Changing a minibinder against a blue copper protein

The target is a bacterial blue (type 1) copper domain-containing protein.

Target sequence: MFLLLLITSPLAAEVHIVKIKDFNYHPADLTIRQGDTVLWINEMPYGHWVISGVDIRHDNNFFSPLLLKDHKFSHTFKDAIVQDYYCPIHSMQGRITVLEAEGSASDKKAPEKKKRRRRRR

Starting binder: EAEEESPEEAVARVKQLLANMIETMAQMKKSGDPQAEREYRIGARRFKETIRRALASVDISPEEAAEIERDALRDFREANGDEALPLLEQ

Every structure and binding effect described here comes from computation, not measurement.

Would p.Met28Trp + p.Asp33Phe disrupt the starting binder's interaction with the target? Prediction: Yes, severely. Binder Met28 originally packs against target Phe23, Tyr46 and Ile89, while Asp33 hydrogen-bonds to Tyr46. The variant has no reliable bound structure, perhaps through crowding or loss of that bond. The starting binder remains the parent sequence, the best design so far, against which each variant is judged.

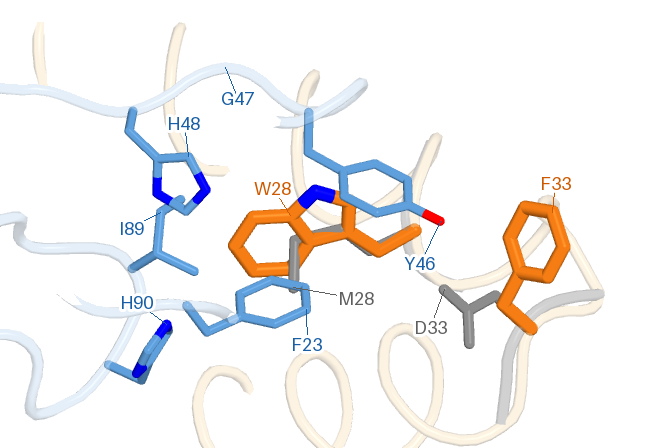
p.Met28Trp + p.Asp33Phe overlaid on the parent's pose near target Phe23, Tyr46 and Ile89, with old side chains gray, new ones orange and target residues blue. Throughout, dashed lines are the polar contacts of just the one model drawn; the discussion ignores those that don't recur across predictions.

Is p.Ala36Val worth synthesizing for tighter binding? Prediction: No, it probably binds far worse. Ala36, in the binder's second helix, sits against target Tyr46. With valine, the model finds no convincing pose, suggesting there is little room for a branched side chain.

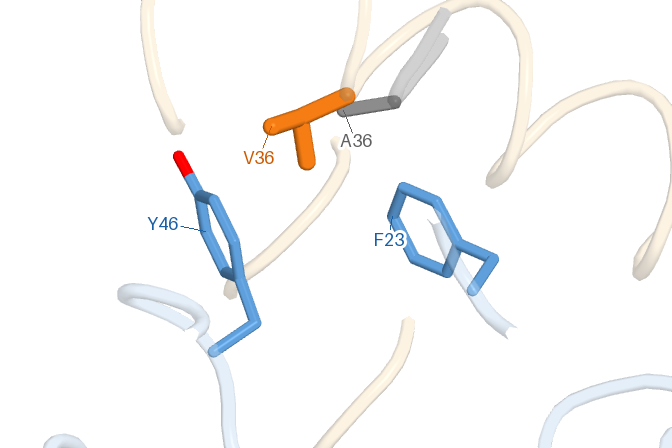
p.Ala36Val beside target Phe23 and Tyr46.

Is the effect of p.Ser31Pro + p.Ser57Gly on affinity positive, negative or null? Prediction: Strongly negative. In the binder's loops, Ser31 hydrogen-bonds to target Tyr46 and Ser57 only grazes target His58. The variant's placement is uncertain. Proline removes a hydroxyl and restricts the backbone, while glycine loosens it; either could be responsible.

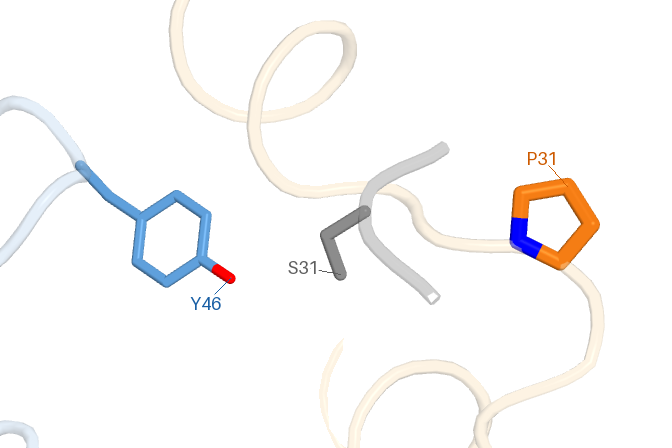
p.Ser31Pro overlaid on the parent's pose at target Tyr46.

How would p.Met25Phe + p.Ser31Leu change the interaction? Prediction: They would weaken it. Phe25, in the binder's first helix, leans on target Ile89, which methionine scarcely reached. Leu31 still touches target Tyr46 but cannot hydrogen-bond to it, and binder Thr24 loses target Gly47. The added packing may not repay these losses.

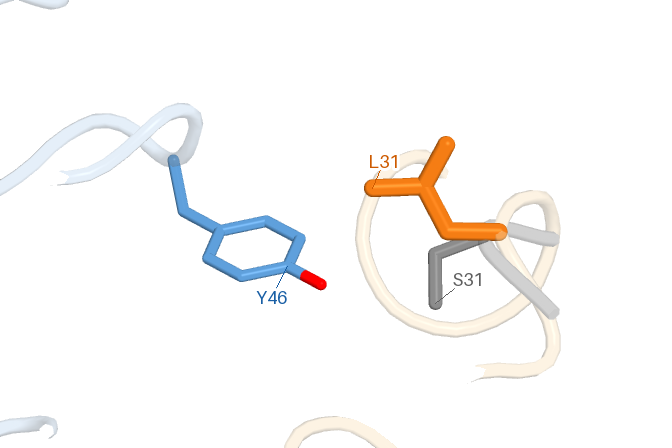
p.Ser31Leu next to target Tyr46.

Would p.Met28Leu disrupt binding? Prediction: No, binding looks undisturbed. Leucine keeps target Phe23 and Tyr46 but gives up Ile89, which binder Met25 now contacts. A similarly sized hydrophobic residue seems acceptable here, but without a gain the parent sequence stays.

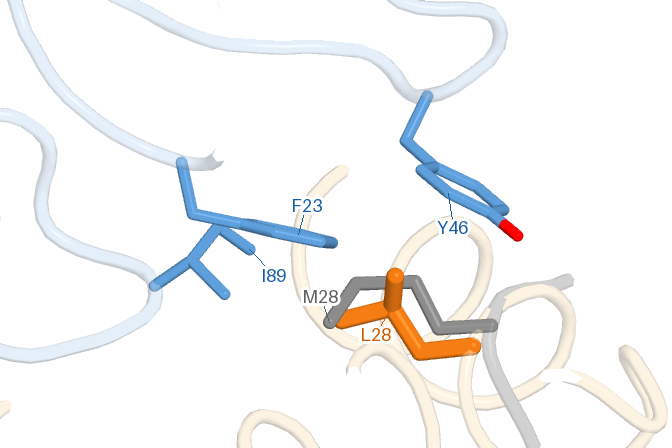
p.Met28Leu among target Phe23, Tyr46 and Ile89.

Does p.Arg53Asn merit synthesis if the goal is tighter binding? Prediction: Yes, it likely binds much better. Arg53, in the binder's second helix, forms a salt bridge with target Asp55 and rests on Ile56. Asparagine keeps Ile56, hydrogen-bonds to the Asp55 backbone, and both packs against and hydrogen-bonds to Arg57. A short neutral amide may suit this loop better than a positive charge near target Arg57. This becomes the parent sequence.

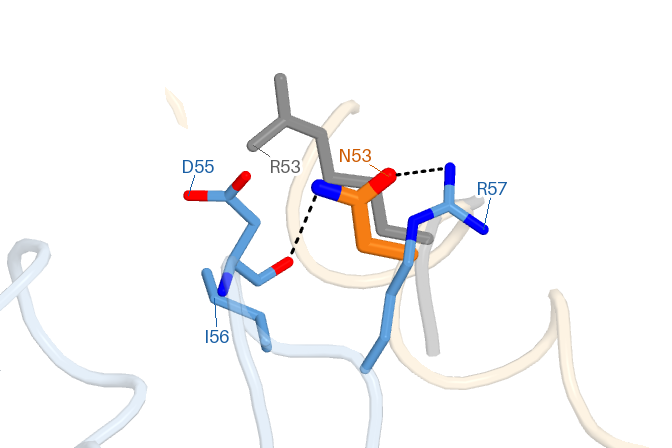
p.Arg53Asn with target Asp55, Ile56 and Arg57.

Does p.Gly43Ala have a positive, negative or null effect on affinity? Prediction: Negative. The new methyl group on the binder's second helix meets target Ile89, which glycine hardly touched. However, binder Glu39 loses its hydrogen bond to target His90, Thr50 leaves target Ile56, and Asn53 loses the Asp55 backbone. The methyl may wedge the helix away.

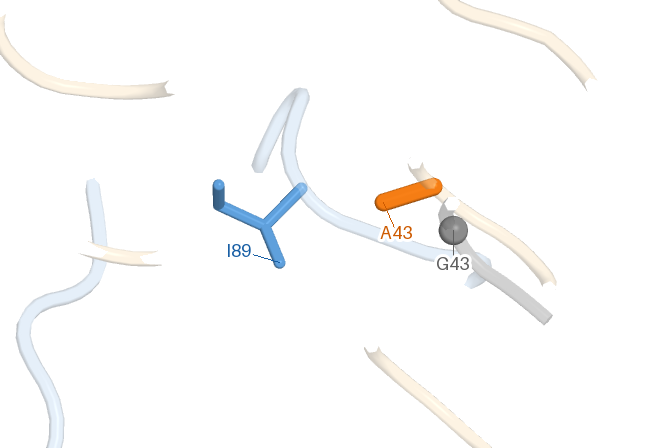
p.Gly43Ala facing target Ile89.

What would p.Arg13Asp + p.Asp33His do to the interaction? Prediction: They would weaken it greatly. In this parent, first-helix Arg13 hydrogen-bonds to target His58 and lies against Phe63, while Asp33 just brushes target Tyr46. Neither replacement holds a lasting contact, and binder Glu39 and Asn53 lose hydrogen bonds. Aspartate plausibly lacks arginine's reach, though its effect is not isolated.

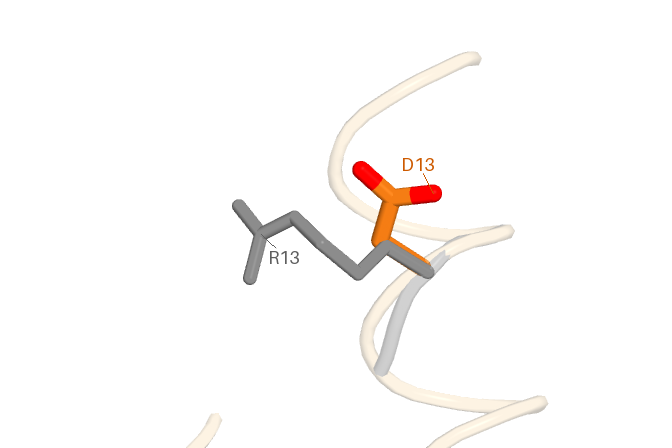
p.Arg13Asp, with the parent overlaid on the new pose and no target residue near enough to draw.

Would p.Met21Gly disrupt binding? Prediction: Yes, binding is weakened. Met21, in the binder's first helix, nestles among target Trp49, Pro88 and Ile89. Glycine only skims Trp49 and Ile89, and neighboring contacts rearrange. It probably leaves this hydrophobic patch unfilled and may also loosen the helix.

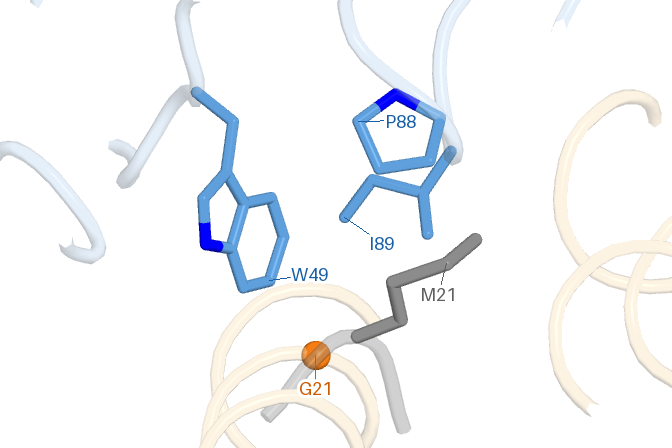
p.Met21Gly opposite target Trp49, Pro88 and Ile89.

Is p.Met21Ile + p.Asn53Ile worth making for tighter binding? Prediction: No, it probably binds much more weakly. Ile21 retains methionine's target partners. Ile53 keeps target Ile56 but loses Arg57 and cannot reproduce the amide's hydrogen bonds. That points toward position 53, although branching at 21 could also cost something.

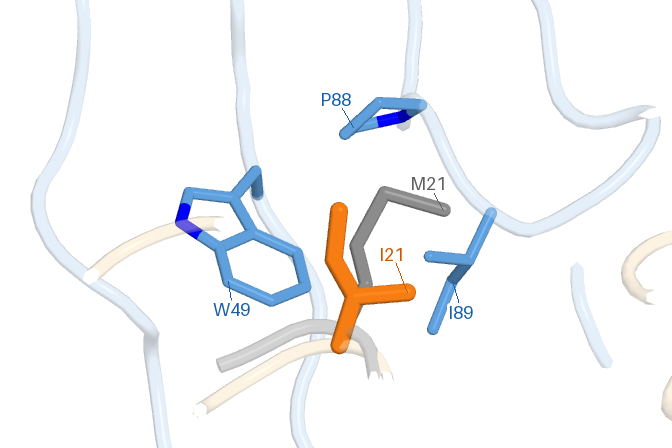
p.Met21Ile against target Trp49, Pro88 and Ile89.

Is the effect of p.Glu1Met + p.Asn20Glu positive, negative or null? Prediction: Positive for affinity. Binder residue 1 has no stable target contact before or after, and first-helix Glu20 touches target Trp49 and Leu66 just as asparagine did. Elsewhere, binder Asn53 gains a hydrogen bond to the target Ile56 backbone while Met28 loses packing. The contacts offer no clear explanation, though glutamate generally favors helices more than asparagine does. Both changes enter the parent sequence.

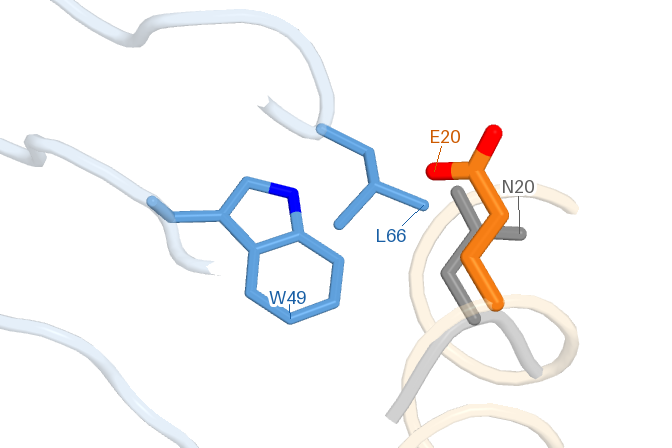
p.Asn20Glu beside target Trp49 and Leu66.

How would p.Met25Val + p.Glu39Asp alter the interaction? Prediction: They would weaken it sharply. Val25 nearly loses target Ile89, which Met25 contacts in this parent. Second-helix Asp39 keeps target Phe23 and His90, but binder Ala36 slips off Phe23. Shorter side chains may fit less snugly, despite a new backbone hydrogen bond between binder Gly43 and target Ile89.

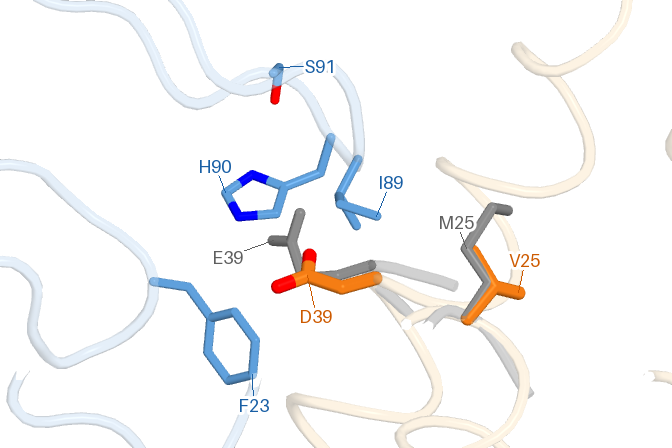
p.Met25Val + p.Glu39Asp near target Phe23, Ile89 and His90.

Would p.Leu17Val + p.Glu20Val disrupt binding? Prediction: Yes, badly. Both valines keep their predecessors' target partners: Trp49 and Phe63 for position 17, Trp49 and Leu66 for position 20. Farther along, binder Thr24 and Ser31 lose contacts. Valine branches close to the backbone, which may strain the first helix.

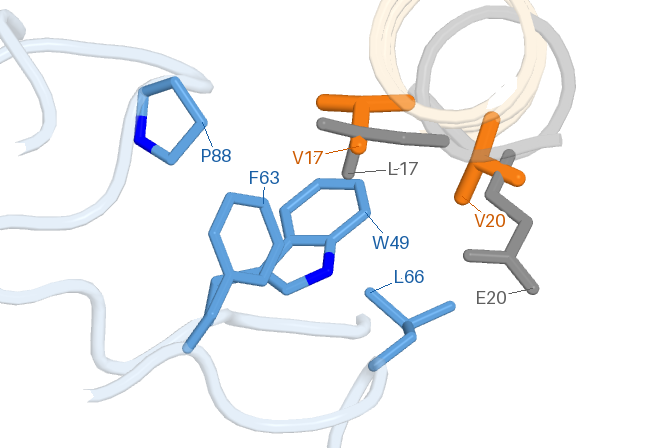
p.Leu17Val + p.Glu20Val with target Trp49, Phe63 and Leu66.

Is p.Glu20Ile worth synthesizing to tighten binding? Prediction: No, it likely binds far worse. Isoleucine touches target Trp49 and Leu66 as glutamate does, so contacts do not explain the drop. Considering asparagine, glutamate, valine and isoleucine together, this binder position seems to prefer polar side chains to branched hydrophobic ones.

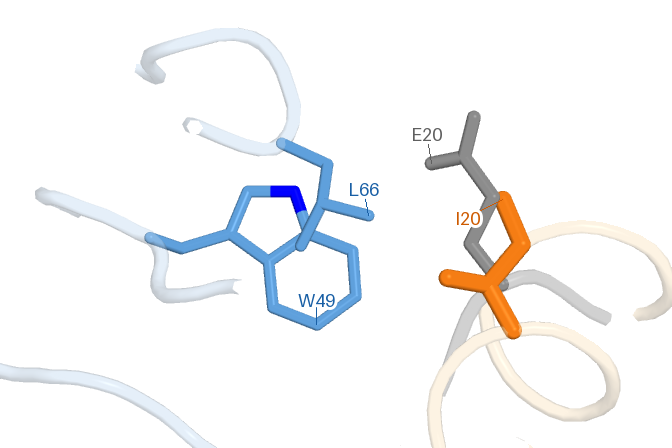
p.Glu20Ile alongside target Trp49 and Leu66.

Would p.Met1Ser + p.Thr24Val have a positive, negative or null effect on affinity? Prediction: Positive. Binder residue 1 still makes no steady contact. First-helix Val24 keeps threonine's contacts with target Gly47 and Ile89 and adds Leu66, while binder Arg13 regains target Phe63 and Met28 regains Ile89. Exchanging a hydroxyl for a methyl plausibly suits this nonpolar spot, though the changes are only assessed together. Both are carried forward.

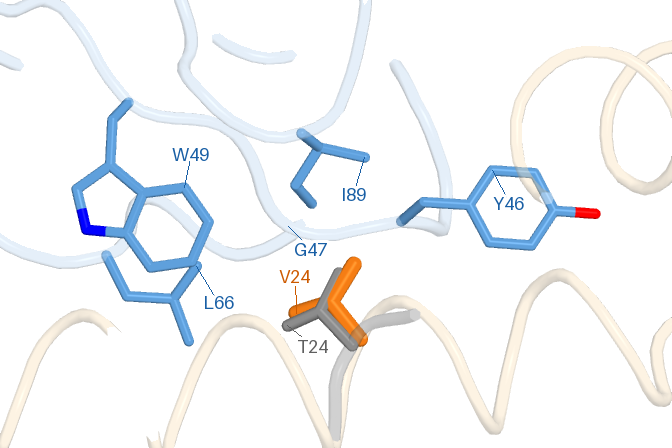
p.Thr24Val among target Gly47, Leu66 and Ile89.

How would p.Glu49Arg change the interaction? Prediction: It likely wouldn't change its strength. Glu49, in the binder's second helix, has no persistent target contact in this parent, whereas arginine forms a salt bridge with target Asp55. Competition from water may cancel the benefit. The parent sequence is kept.

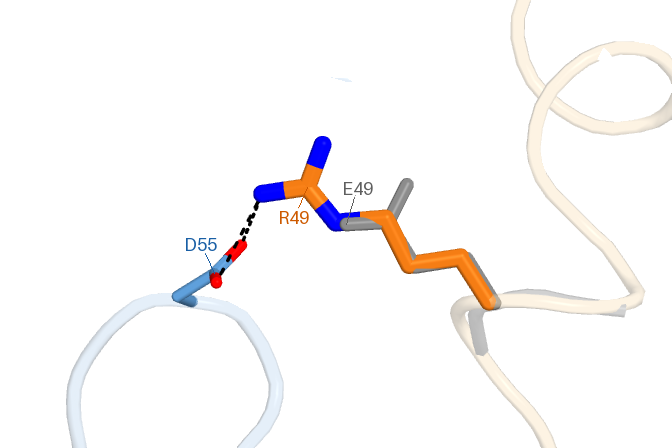
p.Glu49Arg with target Asp55.

Would p.Ala36Leu disrupt binding? Prediction: Yes, heavily. Leucine contacts target Phe23 and Tyr46, as alanine does here, but binder Val24 loses target Gly47, Met28 loses Ile89 and Ser31 loses Tyr46. As with valine, extra bulk seems to spoil a close fit, and alanine stays.

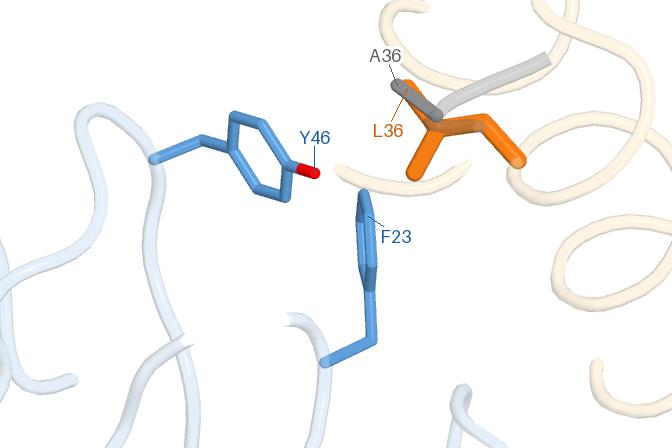
p.Ala36Leu against target Phe23 and Tyr46.

The best design overall carries p.Glu1Ser + p.Asn20Glu + p.Thr24Val + p.Arg53Asn. It is predicted to bind far better than the starting binder, with a confidently modelled interface.

Final binder: SAEEESPEEAVARVKQLLAEMIEVMAQMKKSGDPQAEREYRIGARRFKETIRNALASVDISPEEAAEIERDALRDFREANGDEALPLLEQ

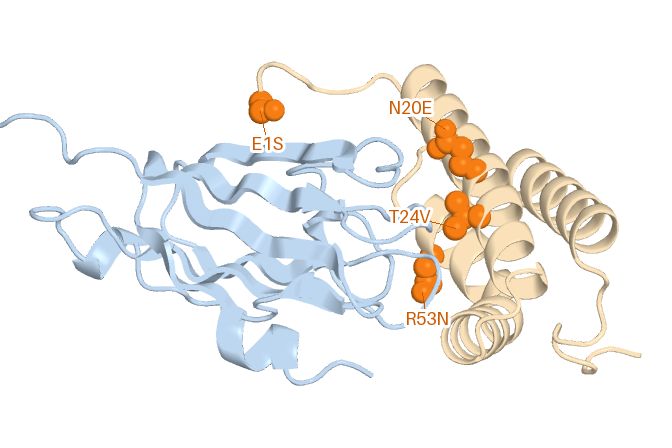
The final complex, with the target pale blue, the binder pale orange and side chains that differ from the start as orange spheres.

For this target, the predictions favor a hydrophobic stripe on the binder's first helix. Leu17, Met21 and Val24 cover the target patch formed by Trp49, Phe63, Leu66, Pro88 and Ile89, and methionine or leucine at 28 meets target Phe23 and Tyr46. Binder positions 36 and 43 do best kept small, as alanine and glycine.

Around that core, the predictions favor polar binder residues: Arg13 toward target His58, Glu20 beside Trp49, Ser31 and Asp33 at Tyr46, and Glu39 at His90, although several are only varied in pairs. The clearest predicted gain from a single change is asparagine at 53, hydrogen-bonding to the target loop from Asp55 to Arg57. Avoid extra bulk at 36 or 43, glycine at 21 and branched hydrophobic residues at 20, and do not expect a salt bridge to target Asp55 to improve binding by itself.